Substitutions in a minibinder against a TnsA endonuclease-like protein

The target, a TnsA endonuclease-like protein from Sphingobacteriaceae: MMPHSENGVQVHFPDNNYFFFGNCAAYKVISAHSVKEMDICWLDTTLNTLWCVELKAFDDPSNAKFLQQDLSSGGIVKYWIDELYKKTLHTLCMLETDRSNTNSCIVQGITDQTIFKLVHLINVLPGQETWLQFIQDELRIMLKPILAIYNVHSLTVIPYSLAKNKAILPWIV

The starting binder, 64 residues long: SLEEEERRIQEQIEEKLAQMTVVSIEKLMTDDEEDEDEDDEELDRLSAQLRELIRQLREVKRQQ

Predicted starting complex, target first:
């Protein structure tokens, strides 16, 4: 039960019931086609919930001004939205093709009744926390039909510092 | 002045984003499907208000 850290963001799941798409043989076959995936997935067997988690940093000091101005014109905010969209979509596609548990890298116990919850856990500079909700709003709109098709009940883009400080989820450390 | 109007709209955008954060956290932490649907409806309402504020901000900036 080792903690997992990327981009200054740390999670510590209570058991070893997690997997990385990057370690899957099926993913290695398709990675040459620019497939993007969320970083780690953990199956909570008590709640029958698969958490798919992205650990990302958006911490360049120049971004504070740019994020606010970029609402008017696009640019770097559009790039981040596009990247998170791709990661969400590709993760869901890969889960659906492996849902029958034919890929040995995916943990056992995922069924058609398993609840999917997707979290983009973003390390940002102080003062940028609420602007992630603009990114989440755009993703909600863009992904709405896809989330309905895959029966995903939660897509969240949340600042790492907020999640950690409020103890929103026990595995965010 | 237009500068004061721009600041007022920016403050309203920040307030709206903060409200959306609270609803998103509530939704993330609930297992009740009816409460999730209510949170989604609230997020949709807040989203429409946010987009109107952004439209207003763009118009004020264009006039400057």
């Amino acid at each position: 039960m080792m903690p997992h850290s990327e981009n200054g963001v740390q999670v510590h799941f209570p058991d070893n019931n997690y997997f990385f798409f990057g370690n899957c043989a099926a993913y290695k076959v398709i990675s040459a086609h620019s497939v993007k995936e969320m970083d780690i997935c953990w199956l909570d067997t008590t709640l029958n919930t698969l958490w798919c988690v992205e650990l990302k940093a958006f911490d360049d000091p120049s971004n504070a001004k740019f994020l606010q101005q970029d609402l008017s014109s696009g640019g770097i905010v559009k790039y981040w939205i596009d990247e998170l969209y791709k990661k969400t979509l590709h993760t869901l596609c890969m889960l659906e093709t492996d849902r029958s548990n034919t890929n040995s890298c995916i943990v056992q116990g995922i069924t058609d009744q398993t609840i999917f919850k997707l979290v983009h856990l973003i390390n940002v500079l102080p003062g940028q926390e609420t602007w992630l909700q603009f990114i989440q709003d755009e993703l909600r709109i863009m992904l709405k039909p896809i989330l309905a098709i895959y029966n995903v009940h939660s897509l969240t883009v949340i600042p790492y510092s907020l999640a950690k400080n409020k103890a929103i989820l026990p595995w965010i450390v | 002045s237009l500068e004061e109007e721009e600041r007022r709209i920016q403050e309203q955008i920040e307030e709206k984003l903060a409200q959306m954060t609270v609803v998103s956290i509530e939704k993330l932490m609930t297992d009740d499907e009816e409460d999730e649907d209510e949170d989604d409806e609230e997020l949709d309402r807040l989203s429409a208000q946010l987009r109107e504020l952004i439209r207003q901000l763009r118009e004020v900036k264009r006039q400057q």

The binder lays two helices against the target helix running from Thr130 to Lys144. Its first helix continues toward the target strands bearing Trp51 and Thr156, and the loops bearing His153 and Ile168. Its second passes the charged target residues Asp137, Glu138, Arg140 and Lys144 and reaches Ser72. Every structure and outcome here is computed, with no experimental measurement behind it. Each step substitutes binder residues in the baseline, the best design so far.

Step 1. What asparagine in place of Gln10, proline in place of Glu14 and glutamine in place of Leu50 do to predicted binding is weaken it severely. No reliable pose emerges, and the starting design stays. The old residues only graze the target, Leu50 at Phe134 and Asp137, so lost contacts explain little. Proline may disrupt the first helix, and glutamine takes nonpolar surface from the second.

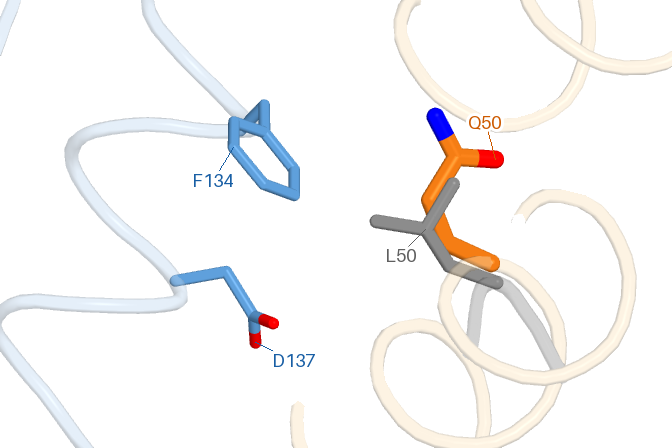
Glutamine in place of Leu50, overlaid on the earlier pose near Phe134 and Asp137, with the old side chain gray, the new one orange and target residues blue. Only one of the repeated predictions is pictured each time, with dashes for its possible hydrogen bonds; a bond that most other predictions lack is treated as absent in the text.

Step 2. The mutant with tyrosine in place of both Ile13 and Asp40, and alanine in place of Ser47, should bind far less avidly than the baseline. It cannot be placed with confidence and is dropped. Ile13 has no persistent contact, but Asp40 pairs with the target's Arg140 and Ser47 hydrogen-bonds to its Asp137. Losing the serine hydroxyl or accommodating the large rings could be responsible.

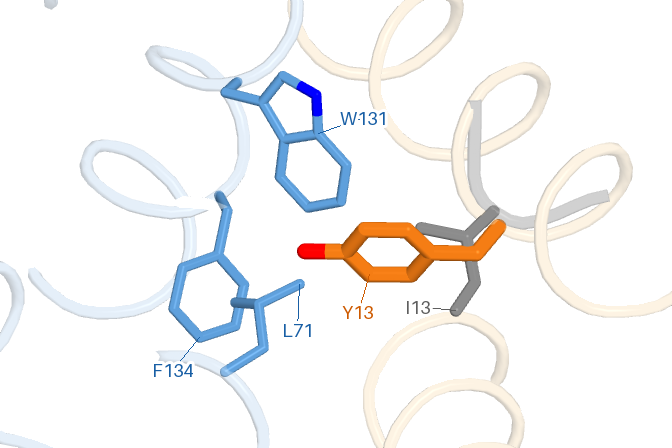
Tyrosine in place of Ile13, overlaid on the earlier pose near the target's Leu71, Trp131 and Phe134.

Step 3. With aspartate in place of Glu14, isoleucine in place of Ser24 and threonine in place of Asp40, the binder is predicted to hold much more loosely. The pose becomes uncertain and the baseline stands. Glu14 is marginal to the interface, whereas Ser24 hydrogen-bonds to the target's Gln133 and Gln136, which isoleucine's side chain cannot do. Threonine also gives up the charge pairing with Arg140.

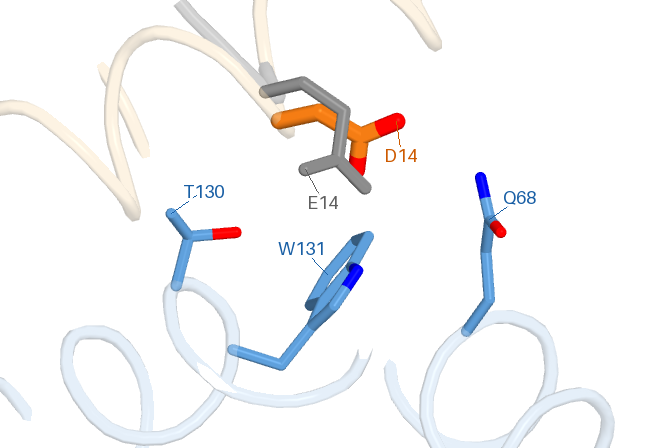
Aspartate in place of Glu14, overlaid on the earlier pose near the target's Gln68, Thr130 and Trp131.

Step 4. With glutamine in place of both Glu36 and Arg51, and threonine in place of Asp40, affinity is estimated to be higher than the baseline's, and all three are carried forward. Gln51 replaces arginine's salt bridges to the target's Asp137 and Glu138 with hydrogen bonds and adds packing on Ile141, plausibly a closer fit. Gln36 and Thr40 make only glancing contact. The Asp40 salt bridge is evidently dispensable here, so Thr40 is unlikely to explain step 3 by itself.

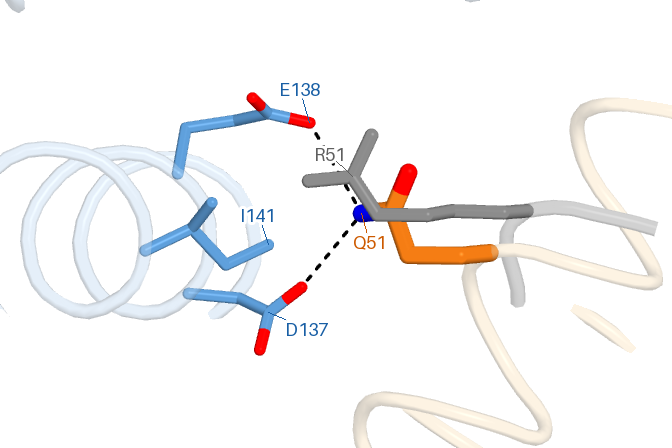
Glutamine in place of Arg51, with the target's Asp137, Glu138 and Ile141.

Step 5. Aspartate in place of Thr21, leucine in place of Ser24 and tyrosine in place of Lys27 weaken predicted binding sharply. With no dependable pose, the variant is set aside. In the baseline, Thr21 brushes the target's Gln133 and Leu162, while Lys27 bonds to the His153 backbone and rests on Ser154. As in step 3, a larger hydrophobe displaces Ser24, suggesting that the spot beside Gln133 and Gln136 needs something small and polar.

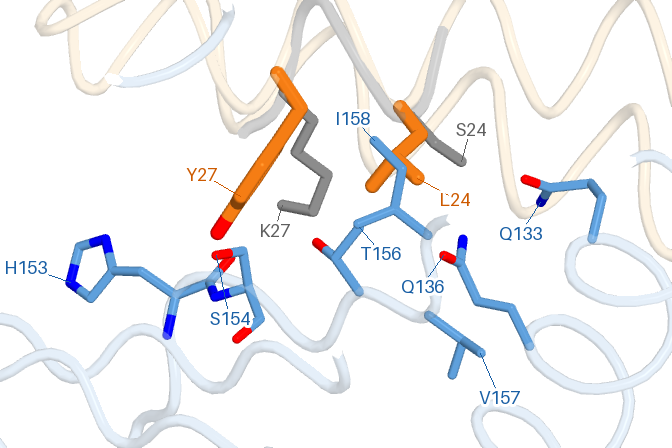
Leucine in place of Ser24 and tyrosine in place of Lys27, overlaid on the earlier pose near the target's Gln133, Gln136, His153 and Ser154.

Step 6. The mutant with aspartate in place of Leu43 and serine in place of Arg58 should bind much less avidly, and it is discarded without a credible pose. Leu43 lies against the target's Arg140, and Arg58 reaches Ser72 and bonds to its backbone. Aspartate might seem a natural partner for arginine, but it offers little nonpolar surface, and serine probably falls short of the loop.

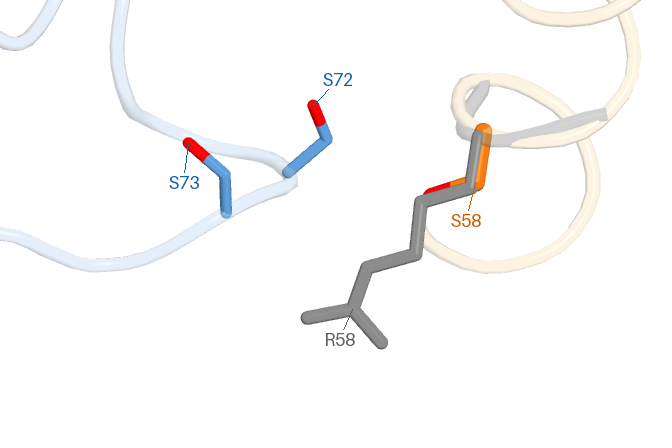
Serine in place of Arg58, overlaid on the earlier pose near the target's Ser72 and Ser73.

Step 7. Given tyrosine in place of Leu17 and lysine in place of Leu43, the binder is expected to hold far more loosely. No convincing pose results, and neither is kept. Leu17 sits among the target's Thr130, Trp131, Gln133 and Phe134, where a ring may be too large. Lysine would bring a positive charge alongside Arg140.

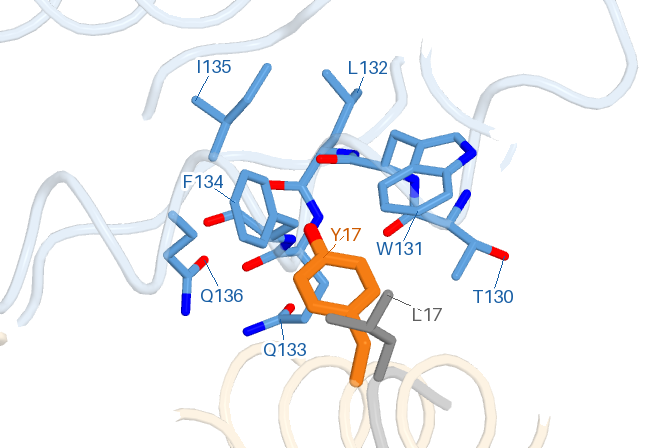
Tyrosine in place of Leu17, overlaid on the earlier pose along the target helix from Thr130 to Gln136.

Step 8. With alanine in place of Leu17, leucine in place of Lys27 and phenylalanine in place of Leu50, estimated affinity rises, and this becomes the baseline. Ala17 keeps only the target's Gln133, while Phe50 adds Phe134 to its contact with Asp137, perhaps covering surface that Leu17 vacates. Leu27 trades lysine's hydrogen bond for packing on His153 and stays against Ser154. The set succeeds even though Ser24 loses its bond to Gln133 and Leu28 leaves Thr156.

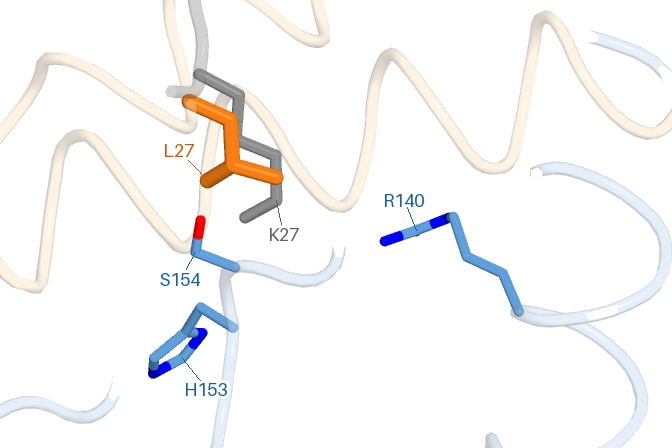
Leucine in place of Lys27, with the target's Arg140, His153 and Ser154.

Step 9. What glutamate in place of Leu28, glutamine in place of Met29 and arginine in place of Asp37 do to modelled binding is weaken it, so the baseline holds. Glu28 bonds to the target's Thr156 and Gln29 to the Ile168 backbone, but Arg37 loses aspartate's bond to His153. Setting a carboxylate against the target's nonpolar Trp51 and Ile158 probably costs more than the new hydrogen bonds repay.

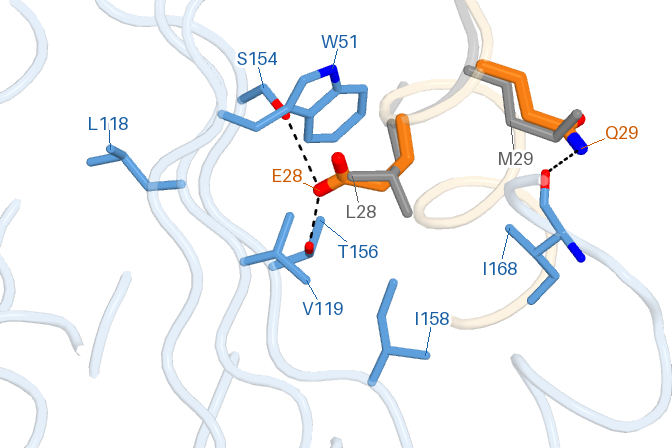
Glutamate in place of Leu28 and glutamine in place of Met29, with the target's Trp51, Thr156, Ile158 and Ile168.

Step 10. The mutant with tyrosine in place of Ile25 and phenylalanine in place of Leu28 should bind far less avidly, and is rejected. Phe28 spreads across the target's Trp51, Val119, Ser154, Thr156 and Ile158. However, Tyr25 keeps Ile168 without isoleucine's contact to Ile158, and the binder's Leu27 slips off Ser154. Two rigid rings may crowd this end of the helix.

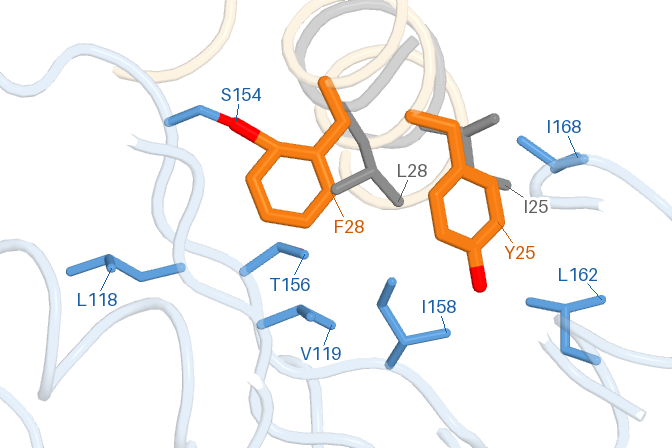
Phenylalanine in place of Leu28 and tyrosine in place of Ile25, with the target's Val119, Thr156, Ile158 and Ile168.

Step 11. With isoleucine in place of Leu28 and glutamine in place of Glu33, the binder is predicted to hold more loosely, and neither is retained. Ile28 keeps the target's Trp51 and exchanges Leu169 for Thr156, while Gln33 gains a hydrogen bond to His153. Elsewhere, the binder's Ile25 leaves Ile158, Leu27 leaves His153 and Gln51 loses Glu138. Branching next to the backbone may shift the helix.

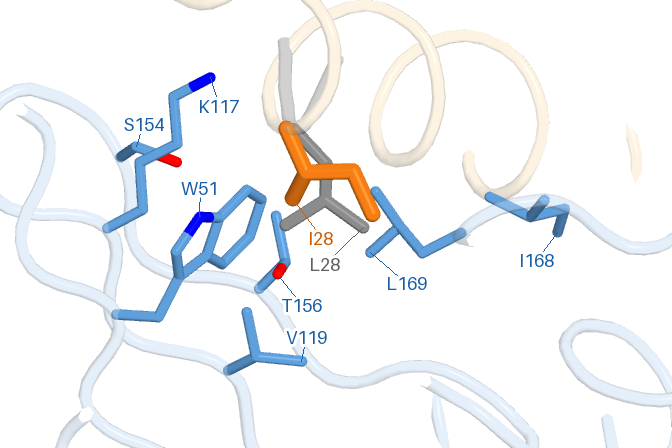
Isoleucine in place of Leu28, with the target's Trp51, Thr156 and Leu169.

Step 12. With asparagine in place of Met20 and isoleucine in place of Met29, affinity is estimated to be far below that of the baseline, which stays. Methionine at 20 lies across the target's Gln133 and Asp137; asparagine keeps the former contact and hydrogen-bonds to Gln136 and Asp137. Ile29 only skims Ile168, and the binder's Asp44 loses its salt bridge to Lys144. The added polar bonds apparently cannot replace the methionines' packing.

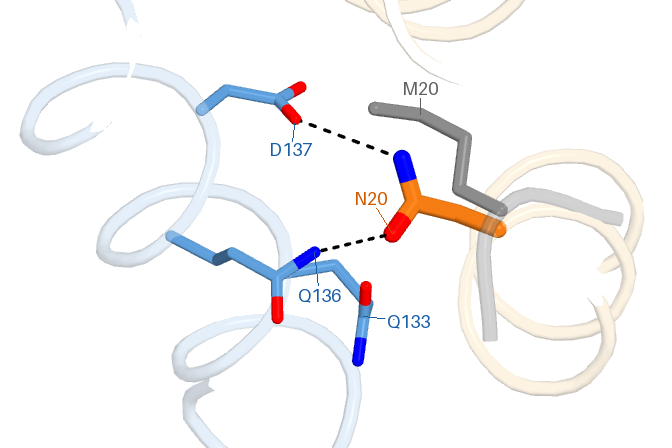
Asparagine in place of Met20, with the target's Gln133, Gln136 and Asp137.

Step 13. Alanine in place of Leu27, serine in place of Thr40 and valine in place of Ile54 weaken predicted binding and are not adopted. Ser40 gains a hydrogen bond to the target's Arg140, and Val54 still meets Phe134. Ala27, though, gives up leucine's packing on His153 and Ser154, and the binder's Phe50 leaves Asp137. The smaller side chains probably fill the interface less well.

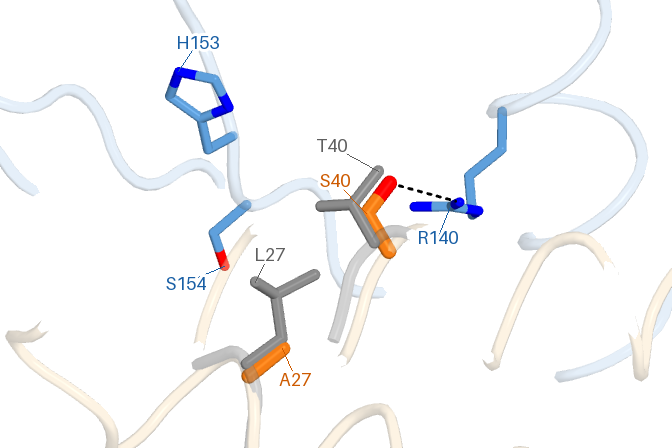
Alanine in place of Leu27 and serine in place of Thr40, with the target's Arg140, His153 and Ser154.

Step 14. The mutant with leucine in place of Glu14, glutamine in place of Leu43 and isoleucine in place of Phe50 should bind less avidly, leaving the baseline unchanged. Position 14 remains peripheral, and Gln43 both rests on and bonds to the target's Arg140. Ile50 keeps Phe134 but loses Asp137, as does the binder's Met20, which suggests that the broader ring seats this region better.

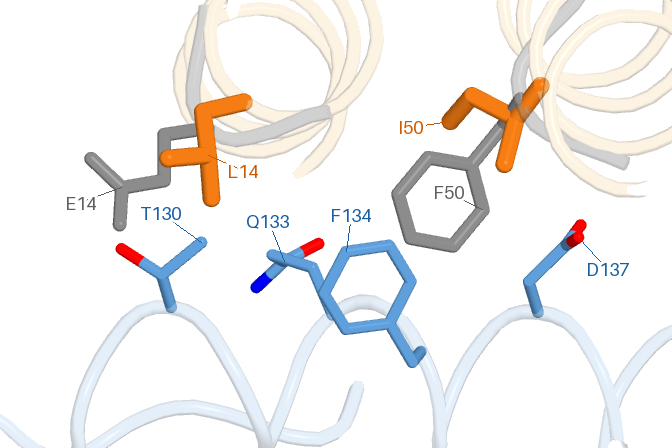
Isoleucine in place of Phe50 and leucine in place of Glu14, with the target's Thr130, Phe134 and Asp137.

Step 15. With methionine in place of Leu28 and glutamine in place of Met29, the binder is predicted to hold more tightly, and both are carried forward. Met28 keeps the target's Trp51 and the main-chain bond to Lys117, exchanging Leu169 for Val119, Thr156 and Ile168. Gln29 swaps packing on Ile168 for a bond to its backbone. The binder's Thr40 and Lys61 engage His153 and Asp70 respectively, although Asp44 loses Arg140. Gln29 also appears in step 9, so the flexible, nonpolar methionine is a plausible difference, though that variant carries Arg37 too.

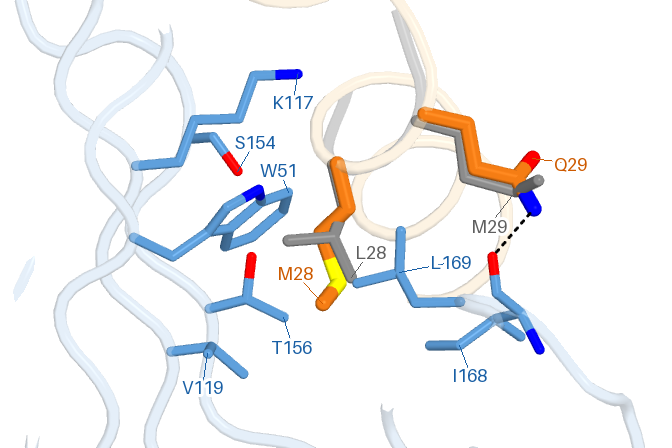
Methionine in place of Leu28 and glutamine in place of Met29, with the target's Trp51, Val119, Thr156 and Ile168.

Step 16. With tyrosine in place of Ala17, threonine in place of Leu27 and histidine in place of Lys61, estimated affinity is far lower, and the baseline is kept. Tyr17 adds the target's Glu129 and Thr130 to Gln133, but the binder's Thr21 loses its bond to Gln133, hinting at crowding, as in step 7. Thr27 bonds to Ser154 while giving up His153 and the main-chain bond to Lys117. His61 forfeits the salt bridge to Asp70.

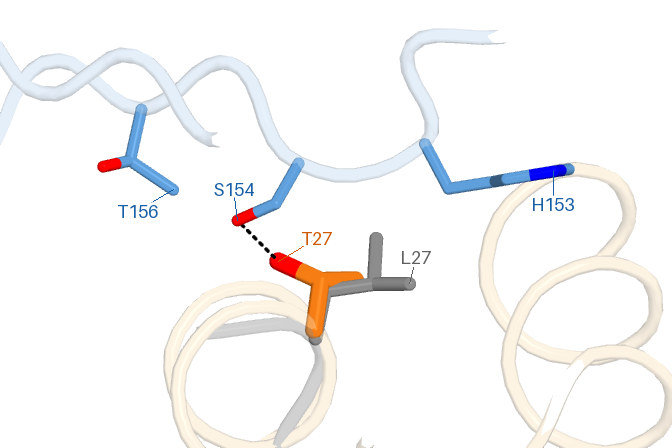
Threonine in place of Leu27, with the target's His153, Ser154 and Thr156.

Step 17. What proline in place of Ile13, glutamine in place of Met20 and lysine in place of Leu43 do to predicted binding is weaken it greatly. The variant finds no trustworthy pose and is dropped. Ile13 hardly meets the target, but proline may break its helix. Glutamine puts an amide where methionine covers the target's Gln133 and Asp137, and lysine again faces Arg140.

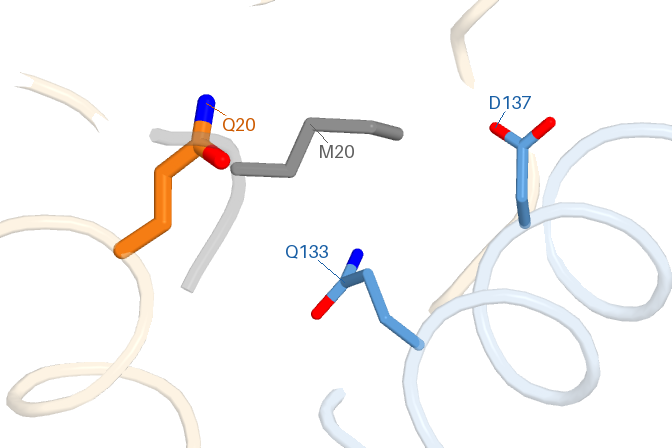
Glutamine in place of Met20, overlaid on the earlier pose near the target's Gln133 and Asp137.

The best design is that of step 15, with a confidently modelled interface and far better predicted binding than the start. It carries Ala17, Leu27, Met28, Gln29, Gln36, Thr40, Phe50 and Gln51.

Its sequence: SLEEEERRIQEQIEEKAAQMTVVSIELMQTDDEEDQDEDTEELDRLSAQFQELIRQLREVKRQQ

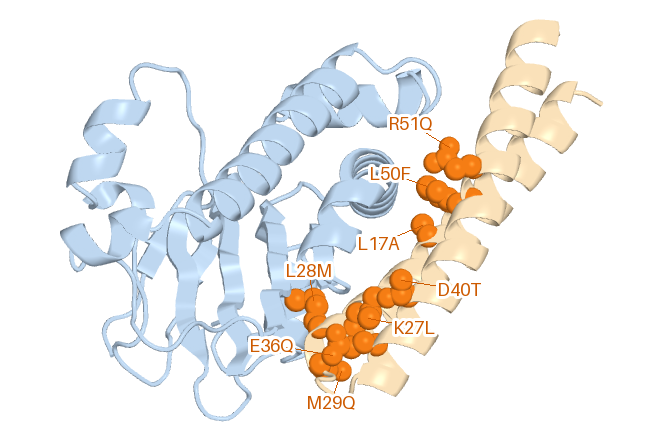
The whole final complex, with the target pale blue, the binder pale orange and side chains that differ from the start as orange spheres.

No substitution is tested alone, so the lessons are inferences from combinations. Along the target's helix, the predictions favor nonpolar cover: the binder's Met20 over Gln133 and Asp137, Phe50 and Ile54 on Phe134, and Leu43 against Arg140, with room for a small alanine at 17. Between these they favor neutral hydrogen bonders, Ser24 for Gln136, Ser47 for Asp137, and Gln51 for Asp137 and Glu138.

Toward the strands, they favor the binder's Ile25 on Ile158 and Ile168, Leu27 on His153 and Ser154, and a flexible Met28 against the target's Trp51 and Val119, with Gln29 bonding to the Ile168 backbone. At the edges, the binder's Asp44, Arg58 and Lys61 reach the target's Lys144, Ser72 and Asp70 respectively.

The predictions disfavor designs with proline in the first helix, tyrosine at 17, larger hydrophobes at 24, polar replacements at 20 or 43, and a charge, ring or beta branch at 28. Extra hydrogen bonds repeatedly fail to make up for lost packing.